# Side-chain substitutions in a minibinder for nitrate reductase

The target is nitrate reductase from Cyanophyceae.

Target sequence: MSFSLGKQFQKASSEKTKQIKQWIYQALEIDDEISISLSQLQCTEPGCPPIETVINVMTNPVQQYKIHKSIAEIEYTDISLLKQNK

Starting minibinder: SRLLRRIFTTFIQLLELLKGYPSAKEIFRRTAKDVLNHDREKVIEKGGDPRDLRQIEMARRALDRLLREWTPSMTIDQVVAKLKGYAEEVIAQN

Folding the sequences together gives this model.
Amino acid sequence: MSFSLGKQFQKASSEKTKQIKQWIYQALEIDDEISISLSQLQCTEPGCPPIETVINVMTNPVQQYKIHKSIAEIEYTDISLLKQNK
Amino acid sequence: SRLLRRIFTTFIQLLELLKGYPSAKEIFRRTAKDVLNHDREKVIEKGGDPRDLRQIEMARRALDRLLREWTPSMTIDQVVAKLKGYAEEVIAQN
């Protein structure tokens, strides 16, 4: 039995990206006119996991957050923890 | 030109945040397109004002030109300066 795992993962990742953005709008109380972008990048810092997700919230100035997980691994609690900054 | 100015300000700030990333151009391309797609969706939800849709198209053309002219030897500061020049031209034309 064989199938294309790439296509299934791409669809699930797109749905997960939308879900994470909704969590960000809600948890950080961001106006829905504001764009949010997620980018999965390789972390270059020593001791850092090799994958991180960078979140850009397009306020003025732009606010940037980093989560040291792939998009697929992000959960709501990761987003709620961003809110704890003062 | 309020929407257009907001979009260019966002693009400039995104470029500044990408200093030091090895794939800055690819990250910026995807991120900037997401911004334009989102802004277009919001304009359509509010009634599709043709003036706002035109401003988004003008920003898209400036983005496409910037990406075409962005060479591997350019620093982020040089890319920002080039974009600021485009923004001034485009905004002044109205």

Every structure and every effect on binding described here is a computer prediction, not a measurement.

## Round 1: D39E

D39E, in the binder's second helix, ranks lower than the starting design, which remains the parent. Asp39 only grazes the target's Glu33 and Ser35, and the Glu39 variant cannot be placed on the target with confidence. A longer acidic side chain may bring its charge too near Glu33, though that is a guess without a reliable structure.

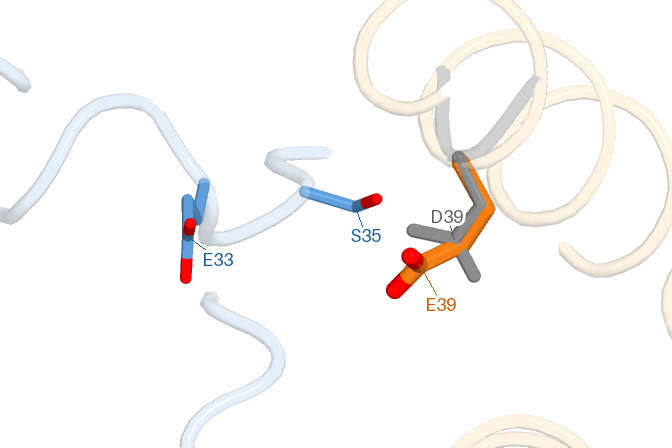
D39E laid onto the parent's pose near target Glu33 and Ser35, with the old side chain in gray, the new one in orange and target residues in blue. Only one of the repeated predictions is pictured each time, with dashes for its possible hydrogen bonds; the text counts only contacts that most of the models share.

## Round 2: H38N

Predicted binding is weaker with H38N, also in helix 2. The parent's His38 hydrogen-bonds to the backbone of target Asp32 and rests against Ile34 and Ser35. With asparagine there, no dependable binding mode emerges. Asparagine can form hydrogen bonds too, so the missing ingredient may be the reach or flat surface of the histidine ring.

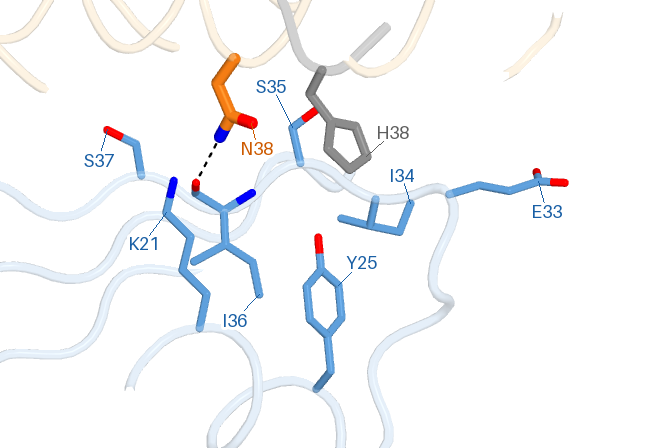
H38N with nearby target residues, including Glu33, Ile34 and Ser35.

## Round 3: I27Y and V35A

Together, the helix 2 substitutions I27Y and V35A rank about level with the parent. Ile27 lies against target Leu41. The larger Tyr27 keeps that contact, extends over Ser39, Val54 and Asn56 on the target's strands, and hydrogen-bonds to Asn56. Binder Ala35 touches target Met58, as the valine did.

Elsewhere, binder Thr31 picks up target Met58, while binder Leu14 loses its packing against Asn56 and Met58. The gains and losses may cancel, and neither substitution is kept.

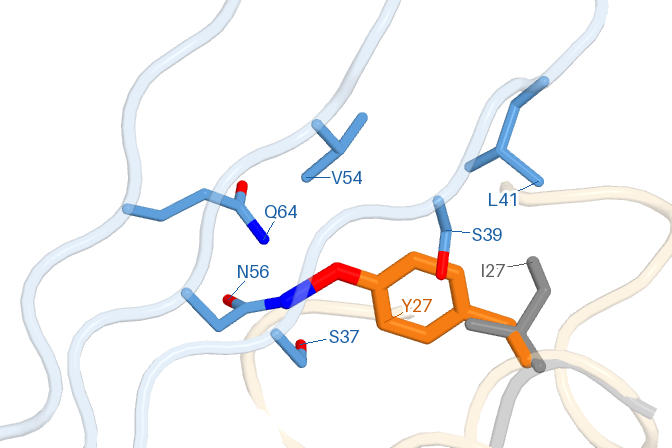
I27Y among target residues including Ser39, Leu41, Val54 and Asn56.

## Round 4: D34Y

D34Y underperforms in silico. Asp34, on helix 2, makes only glancing contact with the target's Lys21 and Ser37, and the tyrosine variant has no well-defined position on the target. The bulky ring may not fit, or the negative charge may have been useful near Lys21.

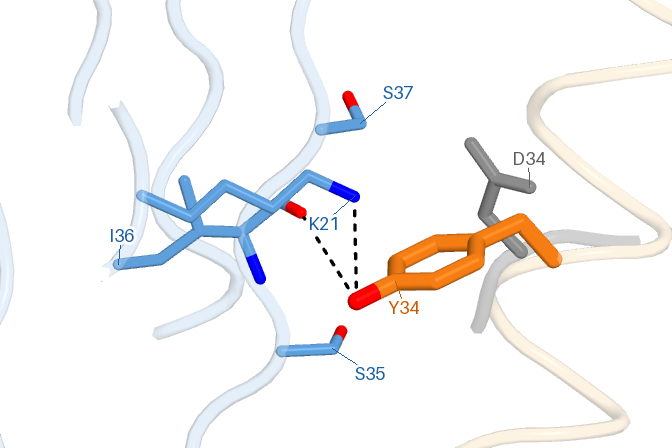
D34Y beside target Lys21, Ser35, Ile36 and Ser37.

## Round 5: F11H

In helix 1, F11H is expected to help, and the variant becomes the new parent. Neither Phe11 nor His11 has a consistent contact with the target. The changes appear at neighboring binder positions: Thr10 gains packing against target Val62, and Leu14 loses it against target Asn56 and Met58. The smaller, more polar ring may let the helix settle differently, but the contacts do not explain the gain.

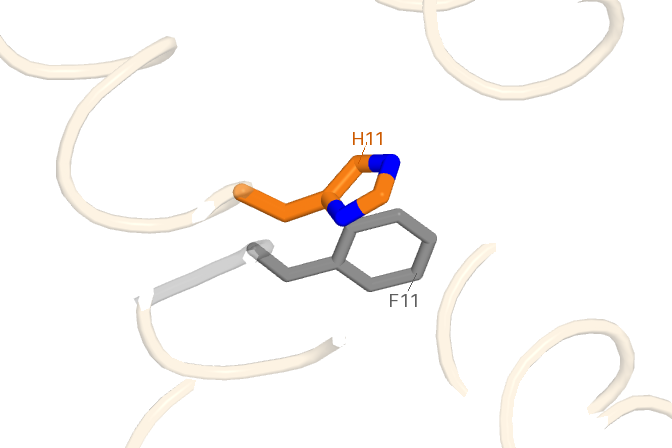
F11H, with no target residue close enough to be drawn.

## Round 6: T10M

T10M leaves predicted binding essentially unchanged. On helix 1, Thr10 sits against Met58 and Val62 in a target loop, whereas Met10 touches only Met58.

The binder also shifts. Its Gln13 gains a hydrogen bond to target Asn60 and contact with Pro61, its Leu17 trades target Val54 for Val62, and its Tyr21 leaves target Gln42. The longer, greasier side chain seems to rearrange the interface for no net benefit, so the parent stays.

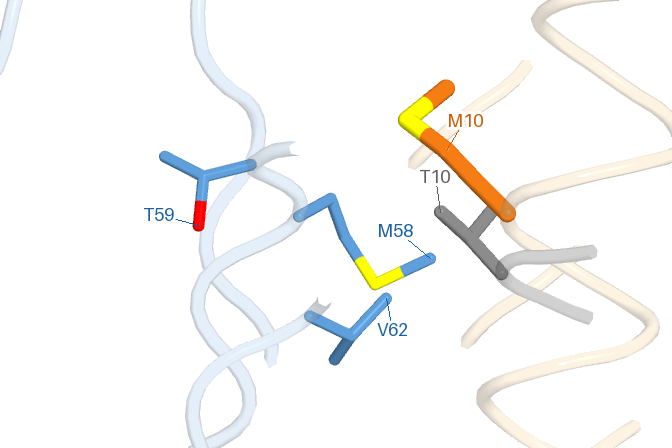
T10M next to target Met58, Thr59 and Val62.

## Round 7: L17F and V35I

The pair L17F and V35I ranks far lower than the parent. Leu17 on helix 1 normally meets target Val54 and Gln64, while Val35 on helix 2 meets target Ser35 and Met58. With both enlarged, the prediction no longer settles on a convincing complex. Crowding against the target's strands is a plausible cause, but either substitution, or both, could be responsible.

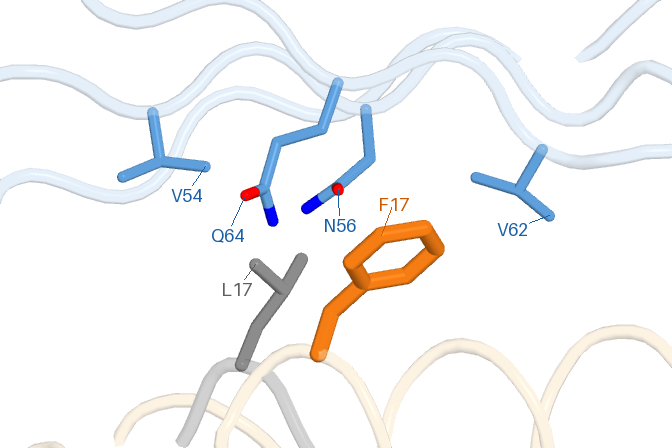
L17F with target Val54, Asn56, Val62 and Gln64.

## Round 8: L17S

L17S is expected to hurt binding. Serine gives up the leucine's packing against target Val54 and Gln64 and hydrogen-bonds to Gln64 instead. Binder Gln13 gains contact with target Pro61, and binder Leu14 with target Met58. Binder Tyr21 exchanges its contact with target Gln42 for a hydrogen bond to Lys66.

These additions apparently do not make up for the leucine. Burying nonpolar surface is often worth more than an exposed hydrogen bond, which has to compete with water.

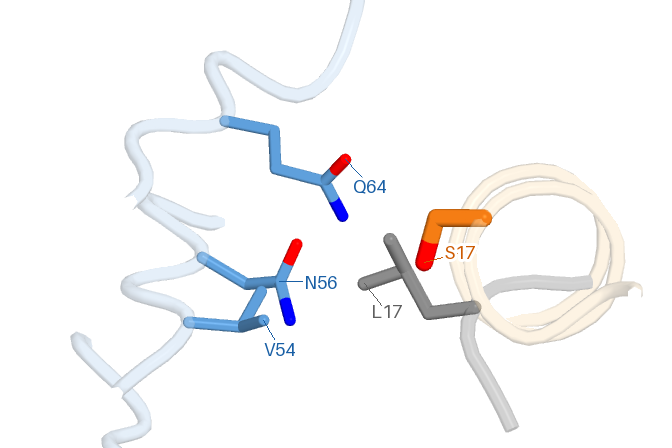
L17S facing target Val54, Asn56 and Gln64.

## Round 9: T10S and L14I

Combining T10S with L14I gives weaker predicted binding. Ser10 lacks threonine's methyl group and only skims target Met58 and Val62. Ile14 now packs against those same residues, whereas Leu14 just brushed target Ser37 and Asn56.

Binder Thr31 gains a hydrogen bond to target Ser37, but binder Leu17 and Tyr21 lose target Val54 and Gln42, respectively. Thinner packing at position 10 could be the cost, as could a β-branched isoleucine in helix 1. This round cannot separate the two.

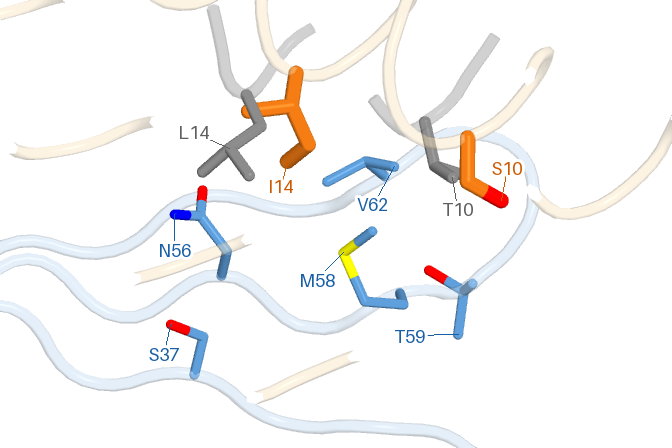
T10S and L14I with target Ser37, Asn56, Met58, Thr59 and Val62.

## Round 10: T10F

With T10F, the design ranks lower. Despite its size, Phe10 makes only marginal contact with target Met58, Thr59 and Val62, losing the packing that threonine had. The binder moves, and its Gln13 gains a hydrogen bond to target Asn60. Its Leu17 switches from target Val54 to Val62, and its Tyr21 from target Gln42 to Lys66. A rigid ring probably adapts to this loop less easily than the flexible methionine of round 6.

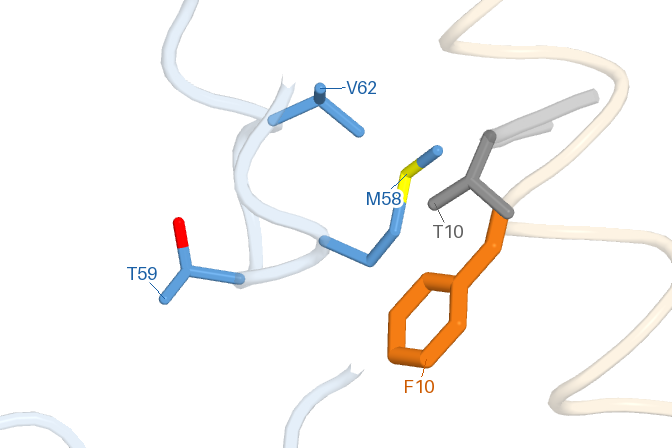
T10F alongside target Met58, Thr59 and Val62.

## Round 11: Q13I and L14Q

Predicted binding is much weaker when Q13I and L14Q are made together in helix 1. In the parent, Gln13 leans on target Val62 and hydrogen-bonds to its backbone, while Leu14 lightly touches target Ser37 and Asn56. The variant yields no trustworthy bound arrangement.

An isoleucine side chain cannot make that hydrogen bond, and glutamine at position 14 puts a polar group on a largely nonpolar stretch of the helix face. Either change may contribute.

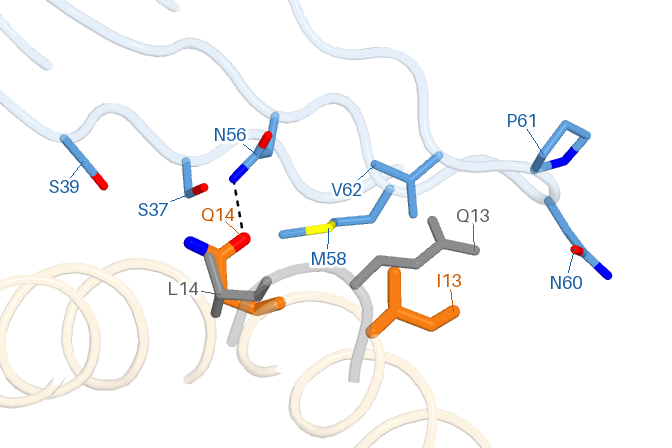
Q13I and L14Q near target residues including Ser37, Asn56, Met58 and Val62.

## Round 12: T10Q

T10Q performs about as well as the parent in silico and is not carried forward. Gln10 preserves threonine's contacts with target Met58 and Val62 and adds a hydrogen bond to the Met58 backbone.

As the binder repositions, its Gln13 hydrogen-bonds to target Asn60 and its Leu14 meets target Asn56. Binder Leu17 moves from target Val54 to Val62, and binder Tyr21 loses target Gln42. The new hydrogen bonds may only repay the cost of shedding water and fixing flexible side chains in place.

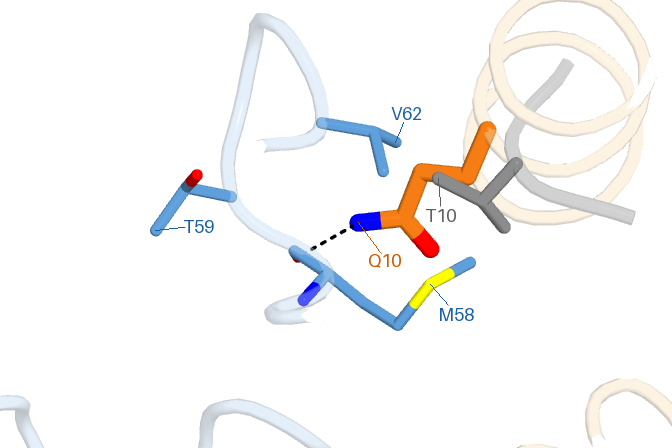
T10Q by target Met58, Thr59 and Val62.

## Round 13: K42V

K42V, on helix 2, makes little difference to the ranking. Lys42 lies against target Asp32 and Glu33 and forms a salt bridge with Asp32. Val42 retains only the contact with Glu33. This suggests that the salt bridge contributes little, as is common for charge pairs exposed to water. The parent keeps its lysine.

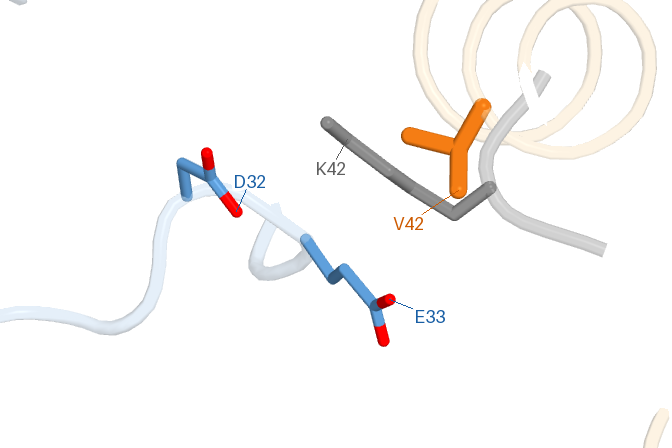
K42V with target Asp32 and Glu33.

## Round 14: Q13L and K46N

The variant carrying Q13L and K46N underperforms in silico. Leu13 still touches target Val62 but loses glutamine's hydrogen bond to its backbone. On helix 2, Asn46 replaces the lysine's packing and salt bridge with a neutral hydrogen bond to the same target residue, Glu33.

Both variants that remove Gln13 rank lower, which hints that its hydrogen bond matters. Each carries a second substitution, however, so the case is not settled.

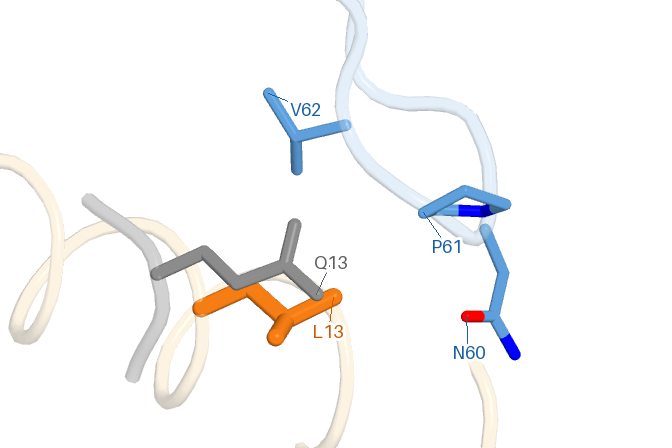
Q13L beside target Asn60, Pro61 and Val62.

## Round 15: V35T

V35T ranks far higher and joins F11H in the new parent. Val35 touches target Ser35 and Met58. Threonine has nearly the same shape, with a hydroxyl in place of a methyl group. It lets go of Met58, stays against Ser35 and now hydrogen-bonds to that serine.

The binder shifts too. Its His11 reaches target Met58, and its Gln13 gains a hydrogen bond to target Asn60 and contact with Pro61. Binder Leu17 and Tyr21 lose target Val54 and Gln42. The same Gln13 contacts appeared in round 6 without benefit, so the likelier explanation is that Ser35 gets a polar partner with no added bulk.

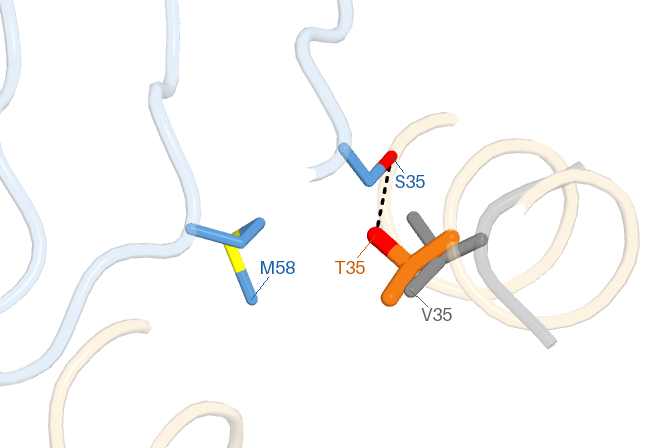
V35T with target Ser35 and Met58.

## Round 16: H11S

Predicted binding holds roughly steady with H11S. His11 rests on target Met58 in this parent, while the shorter Ser11 makes no lasting target contact. That packing therefore looks dispensable, and the gain in round 5 may owe more to removing phenylalanine than to adding histidine. His11 stays.

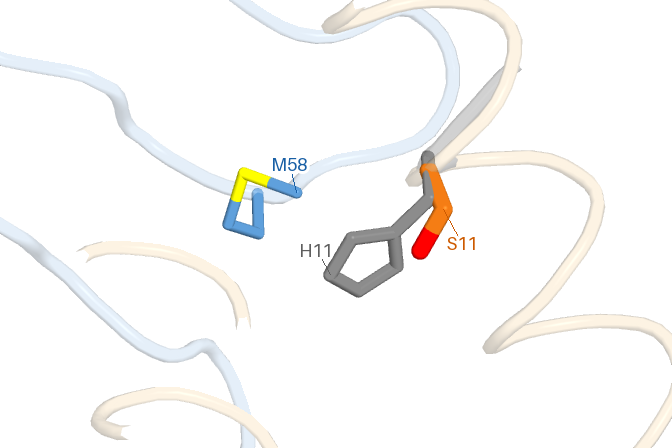
H11S near target Met58.

## Round 17: E26Q and M58Q

Together, E26Q and M58Q outperform the parent in silico, and both are kept. Glu26 on helix 2 has no consistent target contact, and Gln26 only just reaches target Gln40 and Leu41. M58Q changes the binder's own Met58, in helix 3, where neither side chain engages the target.

These contacts do not account for the improvement. Removing a negative charge or making helix 3 more polar could act indirectly, and neither substitution can be credited alone.

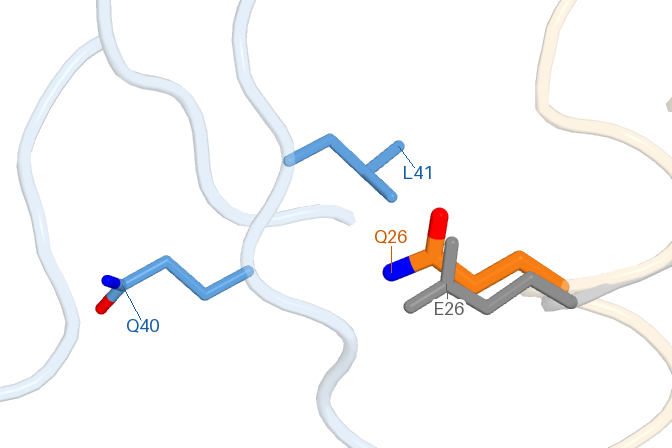
E26Q next to target Gln40 and Leu41.

## The best design

The round 17 variant, with F11H, E26Q, V35T and M58Q, is the best of the series and ranks far higher than the starting design. Its interface is predicted with confidence.

Final sequence: SRLLRRIFTTHIQLLELLKGYPSAKQIFRRTAKDTLNHDREKVIEKGGDPRDLRQIEQARRALDRLLREWTPSMTIDQVVAKLKGYAEEVIAQN

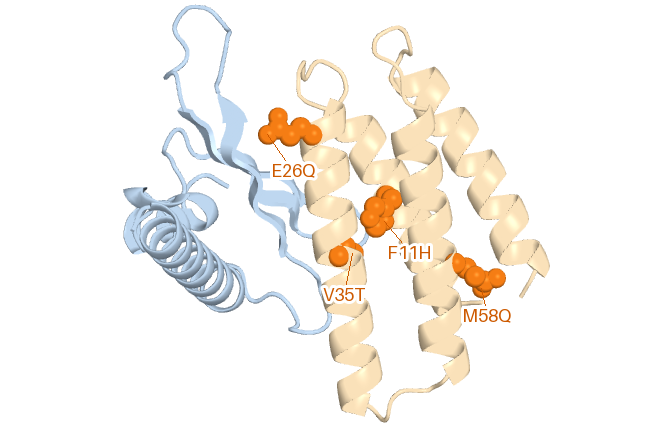
The final complex, with the target in pale blue, the binder in pale orange and the side chains that differ from the start as orange spheres.

## What this target wants from a binder

Along helix 1, the predictions favor moderately sized side chains against the target's Met58 to Val62 loop and the adjoining strands. Threonine suits position 10, with methionine and glutamine tolerated. Gln13 hydrogen-bonds to target Asn60 and the Val62 backbone. Leu14 covers target Asn56 and Met58, and Leu17 covers target Val62 and Gln64. Just past the helix, Tyr21 meets target Val54 and Lys66.

Along helix 2, the predictions favor packing that gives way to polar contacts. Ile27 lies on target Ser39 and Leu41, and Thr31 on target Ser37 and Met58. Asp34 then hydrogen-bonds to target Ser37, Thr35 to target Ser35, and His38 to the target backbone from Asp32 to Ile34. The small, hydroxyl-bearing Thr35 brings the largest predicted gain. Lys42 and Lys46 pair with target Asp32 and Glu33, although Lys42 appears replaceable. Outside the main contacts, histidine or serine is favored at binder position 11, as are glutamines at 26 and 58, tested only as a pair.

The predictions argue against aromatic rings at binder positions 10 and 34, serine at 17, asparagine at 38 and glutamate at 39. They also disfavor enlarging 17 and 35 together and, less certainly, making 13 hydrophobic. Extra contacts alone often leave the ranking flat or lower, so the better guide is a side chain that matches both the space and the polarity of the surface it faces.